The target is a TIGR02391 family protein from Pseudomonas, and the sequence used here may be one domain of it: MIFGYIDLAVRFFDSPDLAISTAFRRLEDIVRDRIGVYDKSGSNLFKRAFEGDQSVLHWDDLDRGEQTGKSGLFVAVFLAYRNPRAHREMITDPSEAVREFMLINQLYILEALSIPRVNDVSV

The binder is a nanobody, numbered sequentially along its chain, which starts as: QVQLQESGGGLVQAGGSLRLSCAASGSIFSVNSMGWYRQAPGKQRELVAHSGRSGYANYADSVKGRFTISRDNAKNTVYLQMNSLKPEDTAVYYCNARVLDYYGGGYDYWGQGTQVTVSS

Here is the predicted structure of the unmutated complex.
């Protein structure tokens, strides 16, 4: 059973920056485990998972632009918000931390709604 | 917490038909998608058909035109109508459901499997 982010949401106000950092790390682990690719992290992981017609995961009933937008959101959020936290100590204002946490929550929802791509092509 | 119950497998001659059923029960907030996988001896498990929340259906190329997936959302039940069966369709068929919790987390559940054997 994968716990998702619910325990982090319950404890968010105890340590917002820790909850945010843990949420990013768990999302990577969730996606890595789903697609079975353990040598990738960050944007390369999310590109393998969601980007392009050969992606491992996708969203049903969406056009190509919507697929591209949703896959790109993972990459952009990690570059904009997770990477700075990996390089610097951060004490985030509580109202800003809530907004960042909600943005990460949207990525969890997108991951949860994603389904495996049917792949009938022989290797 | 969530259980999947498969039924409808069995032995059938080539060209015949079978209908598989799978019902999800237990503590269910929302079912995102349901689908069917199969695993033949000595092969890896493969996705056969998948039905999303909107009723959108997706099929492996090897079964398109022969298999039809459908859902009864009121019963959290998925069906696989298998027509024009071939010996290469012989496998254990597994039901899968992706269930969402209240906070949007996704969890995969699996049935025990049902044997489908197609004789030539």
């Amino acid at each position: 059973m994968i716990f998702g982010y619910i325990d982090l949401a319950v404890r968010f106000f105890d340590s917002p920056d820790l909850a945010i950092s843990t949420a990013f790390r768990r999302l990577e682990d969730i996606v890595r485990d789903r697609i079975g690719v353990y040598d990738k992290s960050g944007s390369n992981l999310f590109k393998r998972a969601f980007e392009g017609d050969q992606s491992v995961l996708h969203w049903d009933d969406l056009d190509r632009g919507e697929q591209t937008g949703k896959s790109g959101l993972f990459v952009a959020v990690f570059l904009a918000y997770r990477n700075p936290r990996a390089h610097r100590e951060m004490i985030t204002d509580p109202s800003e931390a809530v907004r960042e946490f909600m943005l990460i929550n949207q990525l969890y929802i997108l991951e949860a709604l994603s389904i495996p791509r049917v792949n009938d092509v022989s290797v | 917490q969530v259980q999947l119950q498969e039924s409808g497998g069995g032995l059938v001659q080539a060209g015949g038909s079978l209908r598989l059923s799978c019902a999800a029960s237990g503590s269910i907030f929302s079912v995102n998608s349901m689908g069917w996988y199969r695993q033949a001896p000595g092969k890896q498990r493969e996705l056969v058909a998948h039905s999303g929340r909107s009723g959108y259906a997706n099929y492996a190329d090897s079964v398109k035109g022969r298999f039809t997936i459908s859902r009864d959302n009121a019963k959290n039940t998925v069906y696989l109508q298998m027509n024009s069966l071939k010996p290469e369709d012989t496998a254990v068929y597994y039901c899968n459901a992706r269930v969402l919790d209240y906070y949007g987390g996704g969890y995969d559940y699996w049935g025990q499997g049902t044997q489908v054997t197609v004789s030539s």

The site on the target combines helical residues, including I6, R34 and E111 to L113, with loops at the N-terminus, around D60 and from S114 towards the C-terminus. All structures and outcomes here come from computational prediction, not measurement. Each trial mutates the best design so far, called the parent sequence.

In the first trial, with R98D, the predicted association with the target deteriorates. R98, in CDR3, forms a salt bridge with target E111 and a hydrogen bond to the backbone of target A112, despite lying near the positive target R34. The variant cannot be placed reliably, but a short, negative aspartate would probably lose both bonds and repel E111.

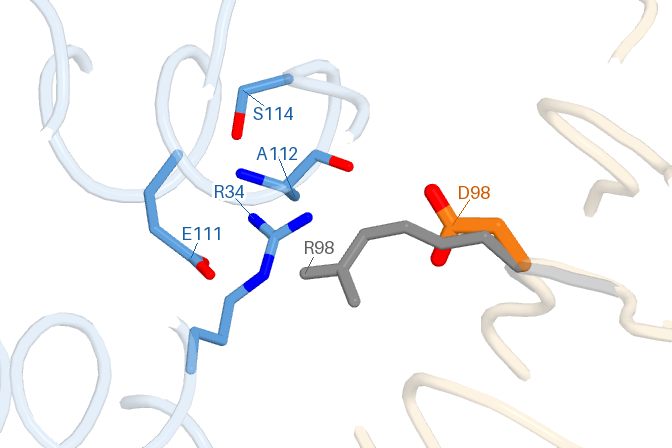
R98D is laid onto the parent pose near target R34, E111 and A112, with the old side chain gray, the new one orange and target residues blue. Here and below, any dashes link polar atoms that lie close in one sampled model; only those that persist from model to model count as bonds in the text.

S33E/Y103W is predicted to weaken binding. In the parent sequence, S33 of CDR1 grazes target I115, and Y103 of CDR3 rests on target I6. The variant's binding mode is uncertain, and either the charge beside an isoleucine or the larger ring could be responsible.

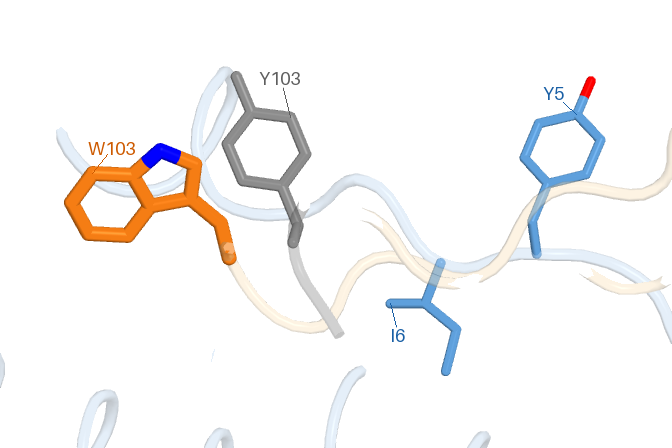
Y103W is shown with target Y5 and I6.

The R53K/Y103H variant is about equal to the parent sequence in modelled binding. Lysine keeps the positive charge and marginal contact with target D60 in CDR2, while histidine lies against target I6 as tyrosine does. The starting design remains the parent sequence.

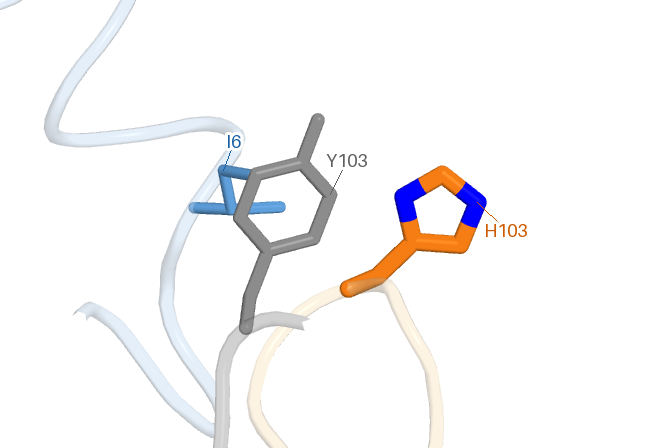
Y103H appears beside target I6, with the old binder laid onto the new pose.

Predicted binding after G52K/Y107V is weaker. Binder G52 only skims target D60, whereas Y107 in CDR3 covers target M1 and F3. No dependable complex emerges; lysine may lack room where glycine sits, or valine may fall short of the nonpolar N-terminal residues.

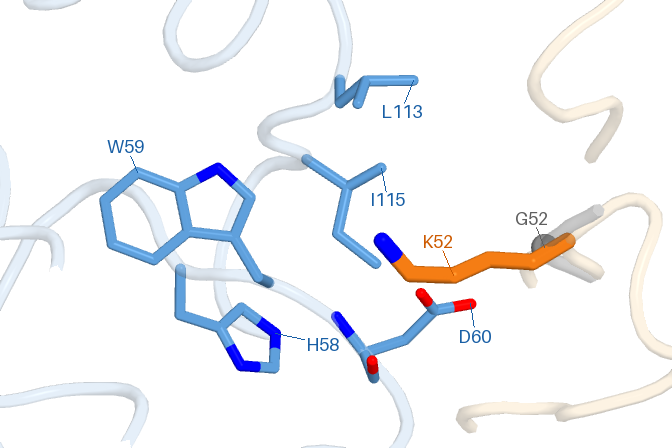
G52K is laid onto the parent pose among target H58, W59, D60, L113 and I115.

With R53T/L100P, the modelled association worsens. Binder R53 scarcely reaches target D60, but L100 sits against target A112. Proline could remove that hydrophobic contact and distort CDR3, although the variant's placement is unresolved and the two mutations are not separated.

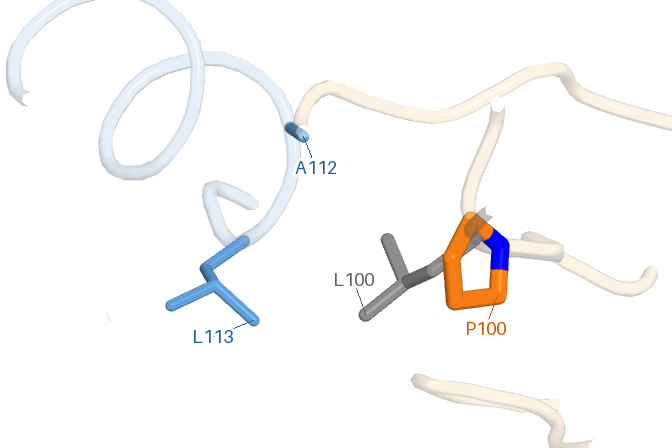
L100P is laid onto the parent pose next to target A112 and L113.

Y103I/Y107M has essentially no effect on computed binding and is not retained. Binder I103 keeps the contact with target I6 and adds Y5, while binder M107 meets target I2 and F3 instead of M1 and F3. This patch apparently accepts nonpolar side chains without aromatic rings.

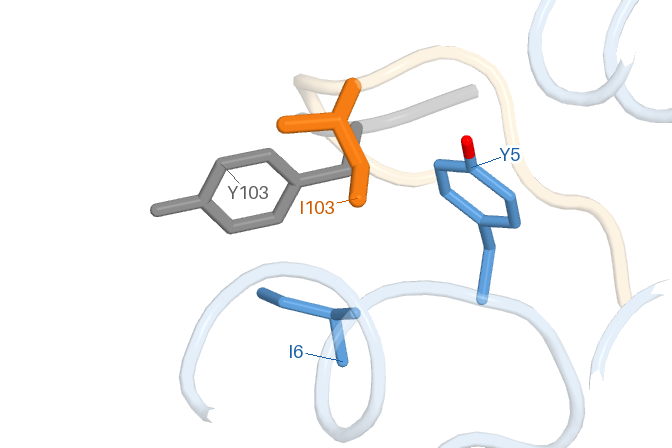
Y103I is shown with target Y5 and I6.

The H50Q/Y59H variant is predicted to be a far stronger binder and becomes the parent sequence. In CDR2, Q50 preserves histidine's contact with target I115 and adds a hydrogen bond to the backbone of target P116, whereas position 59 stays at the fringe of target V118. Elsewhere, binder S33 settles against I115 and binder R98 bonds to the backbone of target S114. Glutamine's flexible amide offers a plausible explanation, but neither mutation is tested alone.

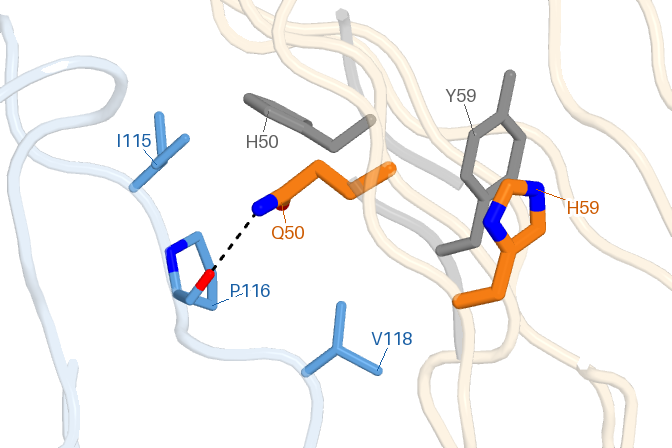
H50Q/Y59H is shown with target I115, P116 and V118.

Binding after D108E is computed to be much weaker. Binder D108, in CDR3, makes only glancing contact with target R34, and glutamate keeps its charge while adding one methylene group. The variant has no well-defined placement, and the contacts do not explain so large a loss.

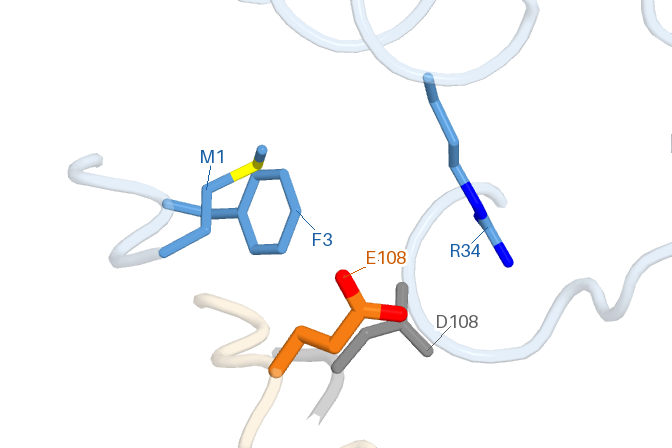
D108E is shown with target M1, F3 and R34.

With Y56H/R98K, the predicted association deteriorates sharply, leaving the complex uncertain. In the parent sequence, Y56 leans on target D60, while R98 pairs with target E111 and bonds to the target backbone at A112 and S114. Lysine keeps the charge but probably cannot reproduce the spread of hydrogen bonds from arginine's guanidinium group; Y56H may also contribute.

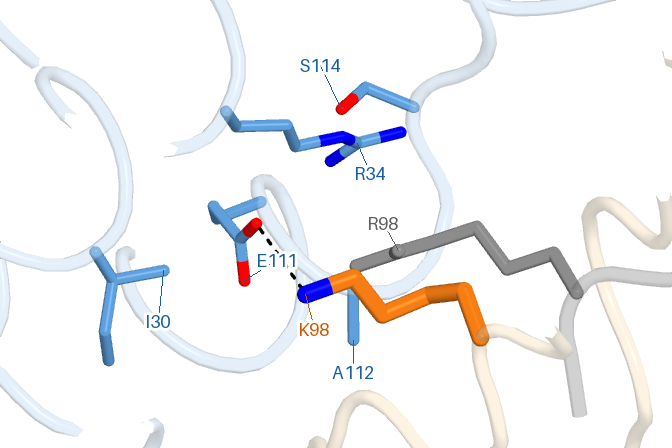
R98K is shown with target R34, E111, A112 and S114.

S33R greatly weakens modelled binding. The small binder serine now lies directly against target I115, so a long, charged arginine would plausibly crowd this nonpolar spot, though no trustworthy structure of the variant confirms it.

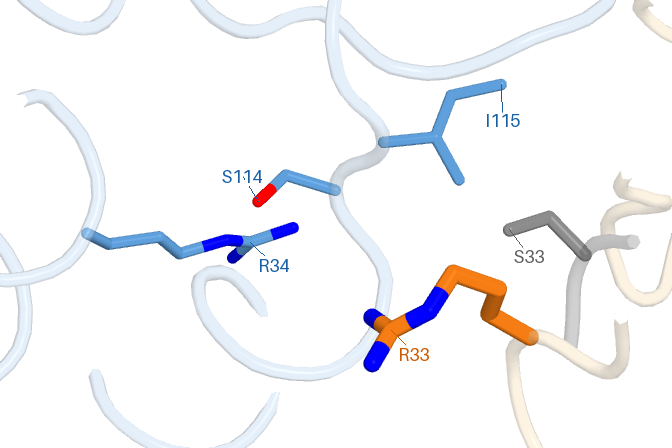
S33R is shown with target R34, S114 and I115.

The Y107P variant is expected to be a much weaker binder than the parent sequence. Tyrosine contacts target M1, whereas proline meets target A112 in a shifted pose. Binder F29 gains contact with target M1 and F3, and binder Y56 with target H58, but binder N32 and R98 lose their hydrogen bonds to the target backbone at L113 and S114, respectively. Since methionine is tolerated here in an earlier pair, proline's backbone constraint is a likelier cause than loss of the aromatic ring.

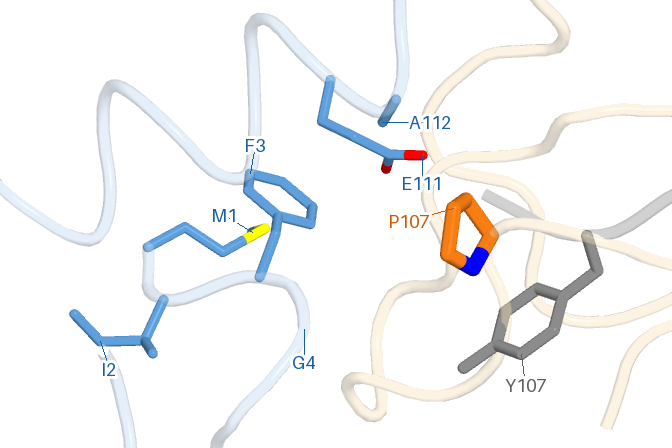
Y107P is shown with target M1, F3 and A112.

Predicted binding after Y56A is stronger, and the mutation is carried forward. Alanine gives up most of tyrosine's contact with target D60, while binder R53 gains contact with target L113 and binder S33 eases away from target I115. Removing the ring may let CDR2 settle more favorably.

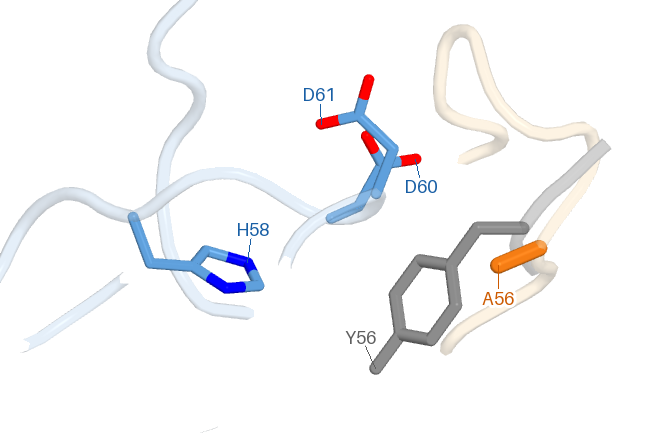
Y56A is shown with target H58, D60 and D61.

With N32D, the computed association deteriorates markedly, and the binder cannot be positioned with confidence. N32, in CDR1, forms a hydrogen bond to the backbone of target L113. Aspartate has nearly the same shape but carries a charge and lacks the amide donor, suggesting that this position needs to donate a hydrogen bond.

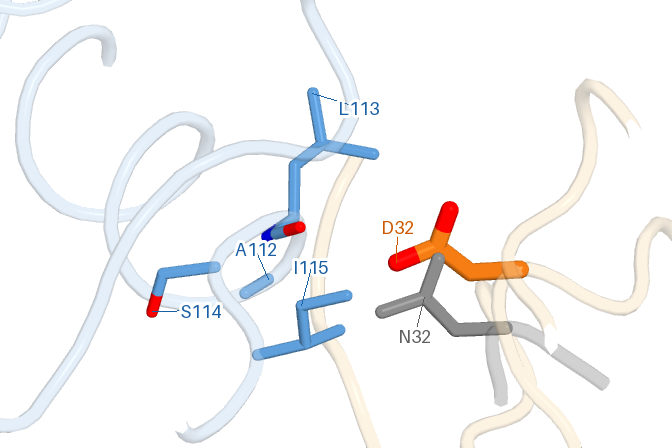
N32D is shown with target A112, L113, S114 and I115.

Y103R/G104I leaves predicted binding about unchanged and is not retained. Binder R103 still lies on target I6, perhaps through its aliphatic stem, and position 104 trades faint contacts with target Y108, I109 and A112 for one with G4. As the pose shifts, binder Y102 gains contact with target F3 and a backbone hydrogen bond to target G4, possibly offsetting the lost bond between binder R98 and target S114.

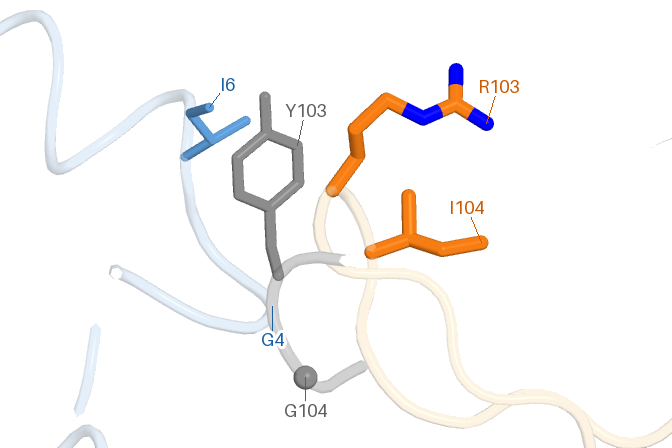
Y103R/G104I appears beside target G4 and I6, with the old binder laid onto the new pose.

The Q50K/G105V variant is modelled as a far weaker binder, with no reliable arrangement on the target. Lysine puts a charge beside target I115 and replaces the amide that bonds to target P116. Valine adds bulk where binder G105 just brushes target A112, and may restrict CDR3. Either could account for the loss.

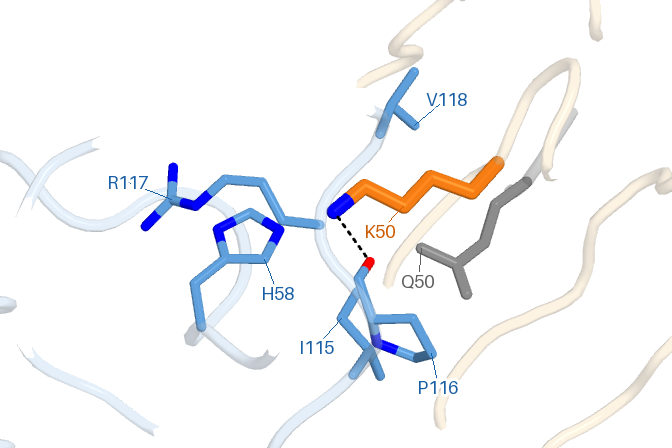
Q50K is shown with target I115, P116, R117 and V118.

Binding after R53P/A56K is predicted to be stronger, and both mutations enter the parent sequence. Binder R53 contacts target L113 and bonds through its backbone to target D60; proline instead nestles against target D60 and I115, perhaps stiffening CDR2. Binder K56 only grazes target D60 and D61, although its charge suits them. The binder's own D61, in the framework, leaves the like-charged target D120 and gains a hydrogen bond to target N119, while binder R98 loses its bond to target S114. The gain cannot be assigned to either mutation alone.

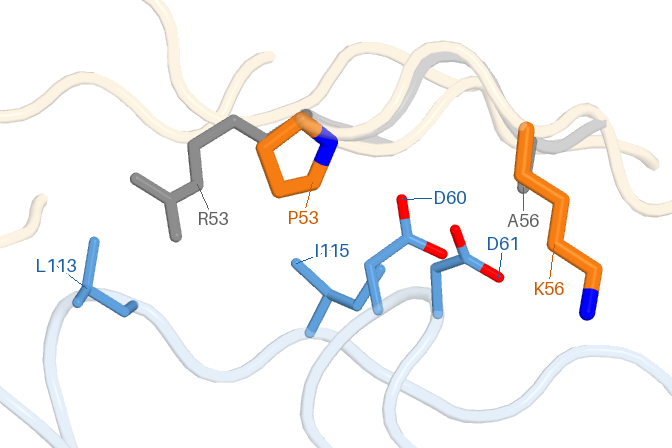
R53P/A56K is shown with target D60, D61, L113 and I115.

The best design overall carries H50Q/R53P/Y56K/Y59H, has a confidently modelled interface and is predicted to bind far better than the start. Its sequence is: QVQLQESGGGLVQAGGSLRLSCAASGSIFSVNSMGWYRQAPGKQRELVAQSGPSGKANHADSVKGRFTISRDNAKNTVYLQMNSLKPEDTAVYYCNARVLDYYGGGYDYWGQGTQVTVSS

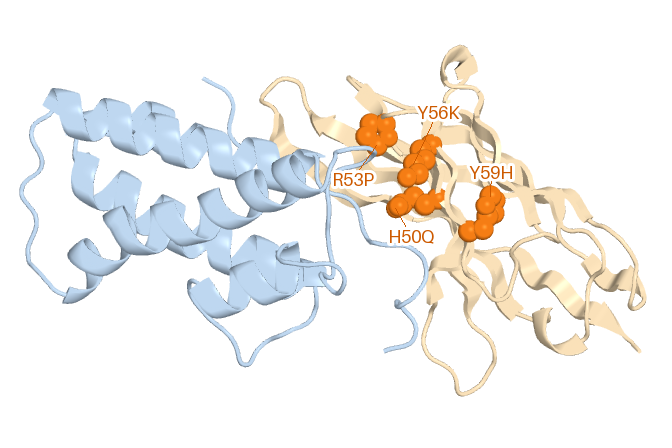
The final complex has the target in pale blue, the binder in pale orange and the side chains that differ from the start as orange spheres.

Against this target, the predictions favor a binder that hydrogen-bonds to the backbone between target A112 and P116 while covering the nonpolar side chains there. The preferred residues are neutral amides at binder positions 32 and 50, arginine at 98 to pair with target E111 as well, and leucine at 100 over target A112 and L113. Binder L47 and N58 extend the interface to target V118, and binder D61 to target N119. Near target D60, the favored combination is binder P53, a hydrogen-bonding S54 and K56, with alanine also preferred to tyrosine at 56.

Binder position 103 is more permissive, as tyrosine, histidine, isoleucine and arginine all maintain contact with target I6. The predictions disfavor aspartate at binder positions 32 and 98, arginine in place of the small S33, proline at 107 and even glutamate at 108. Lysine at 50, 52 or 98 and proline at 100 also appear unfavorable, although that evidence comes only from paired mutations.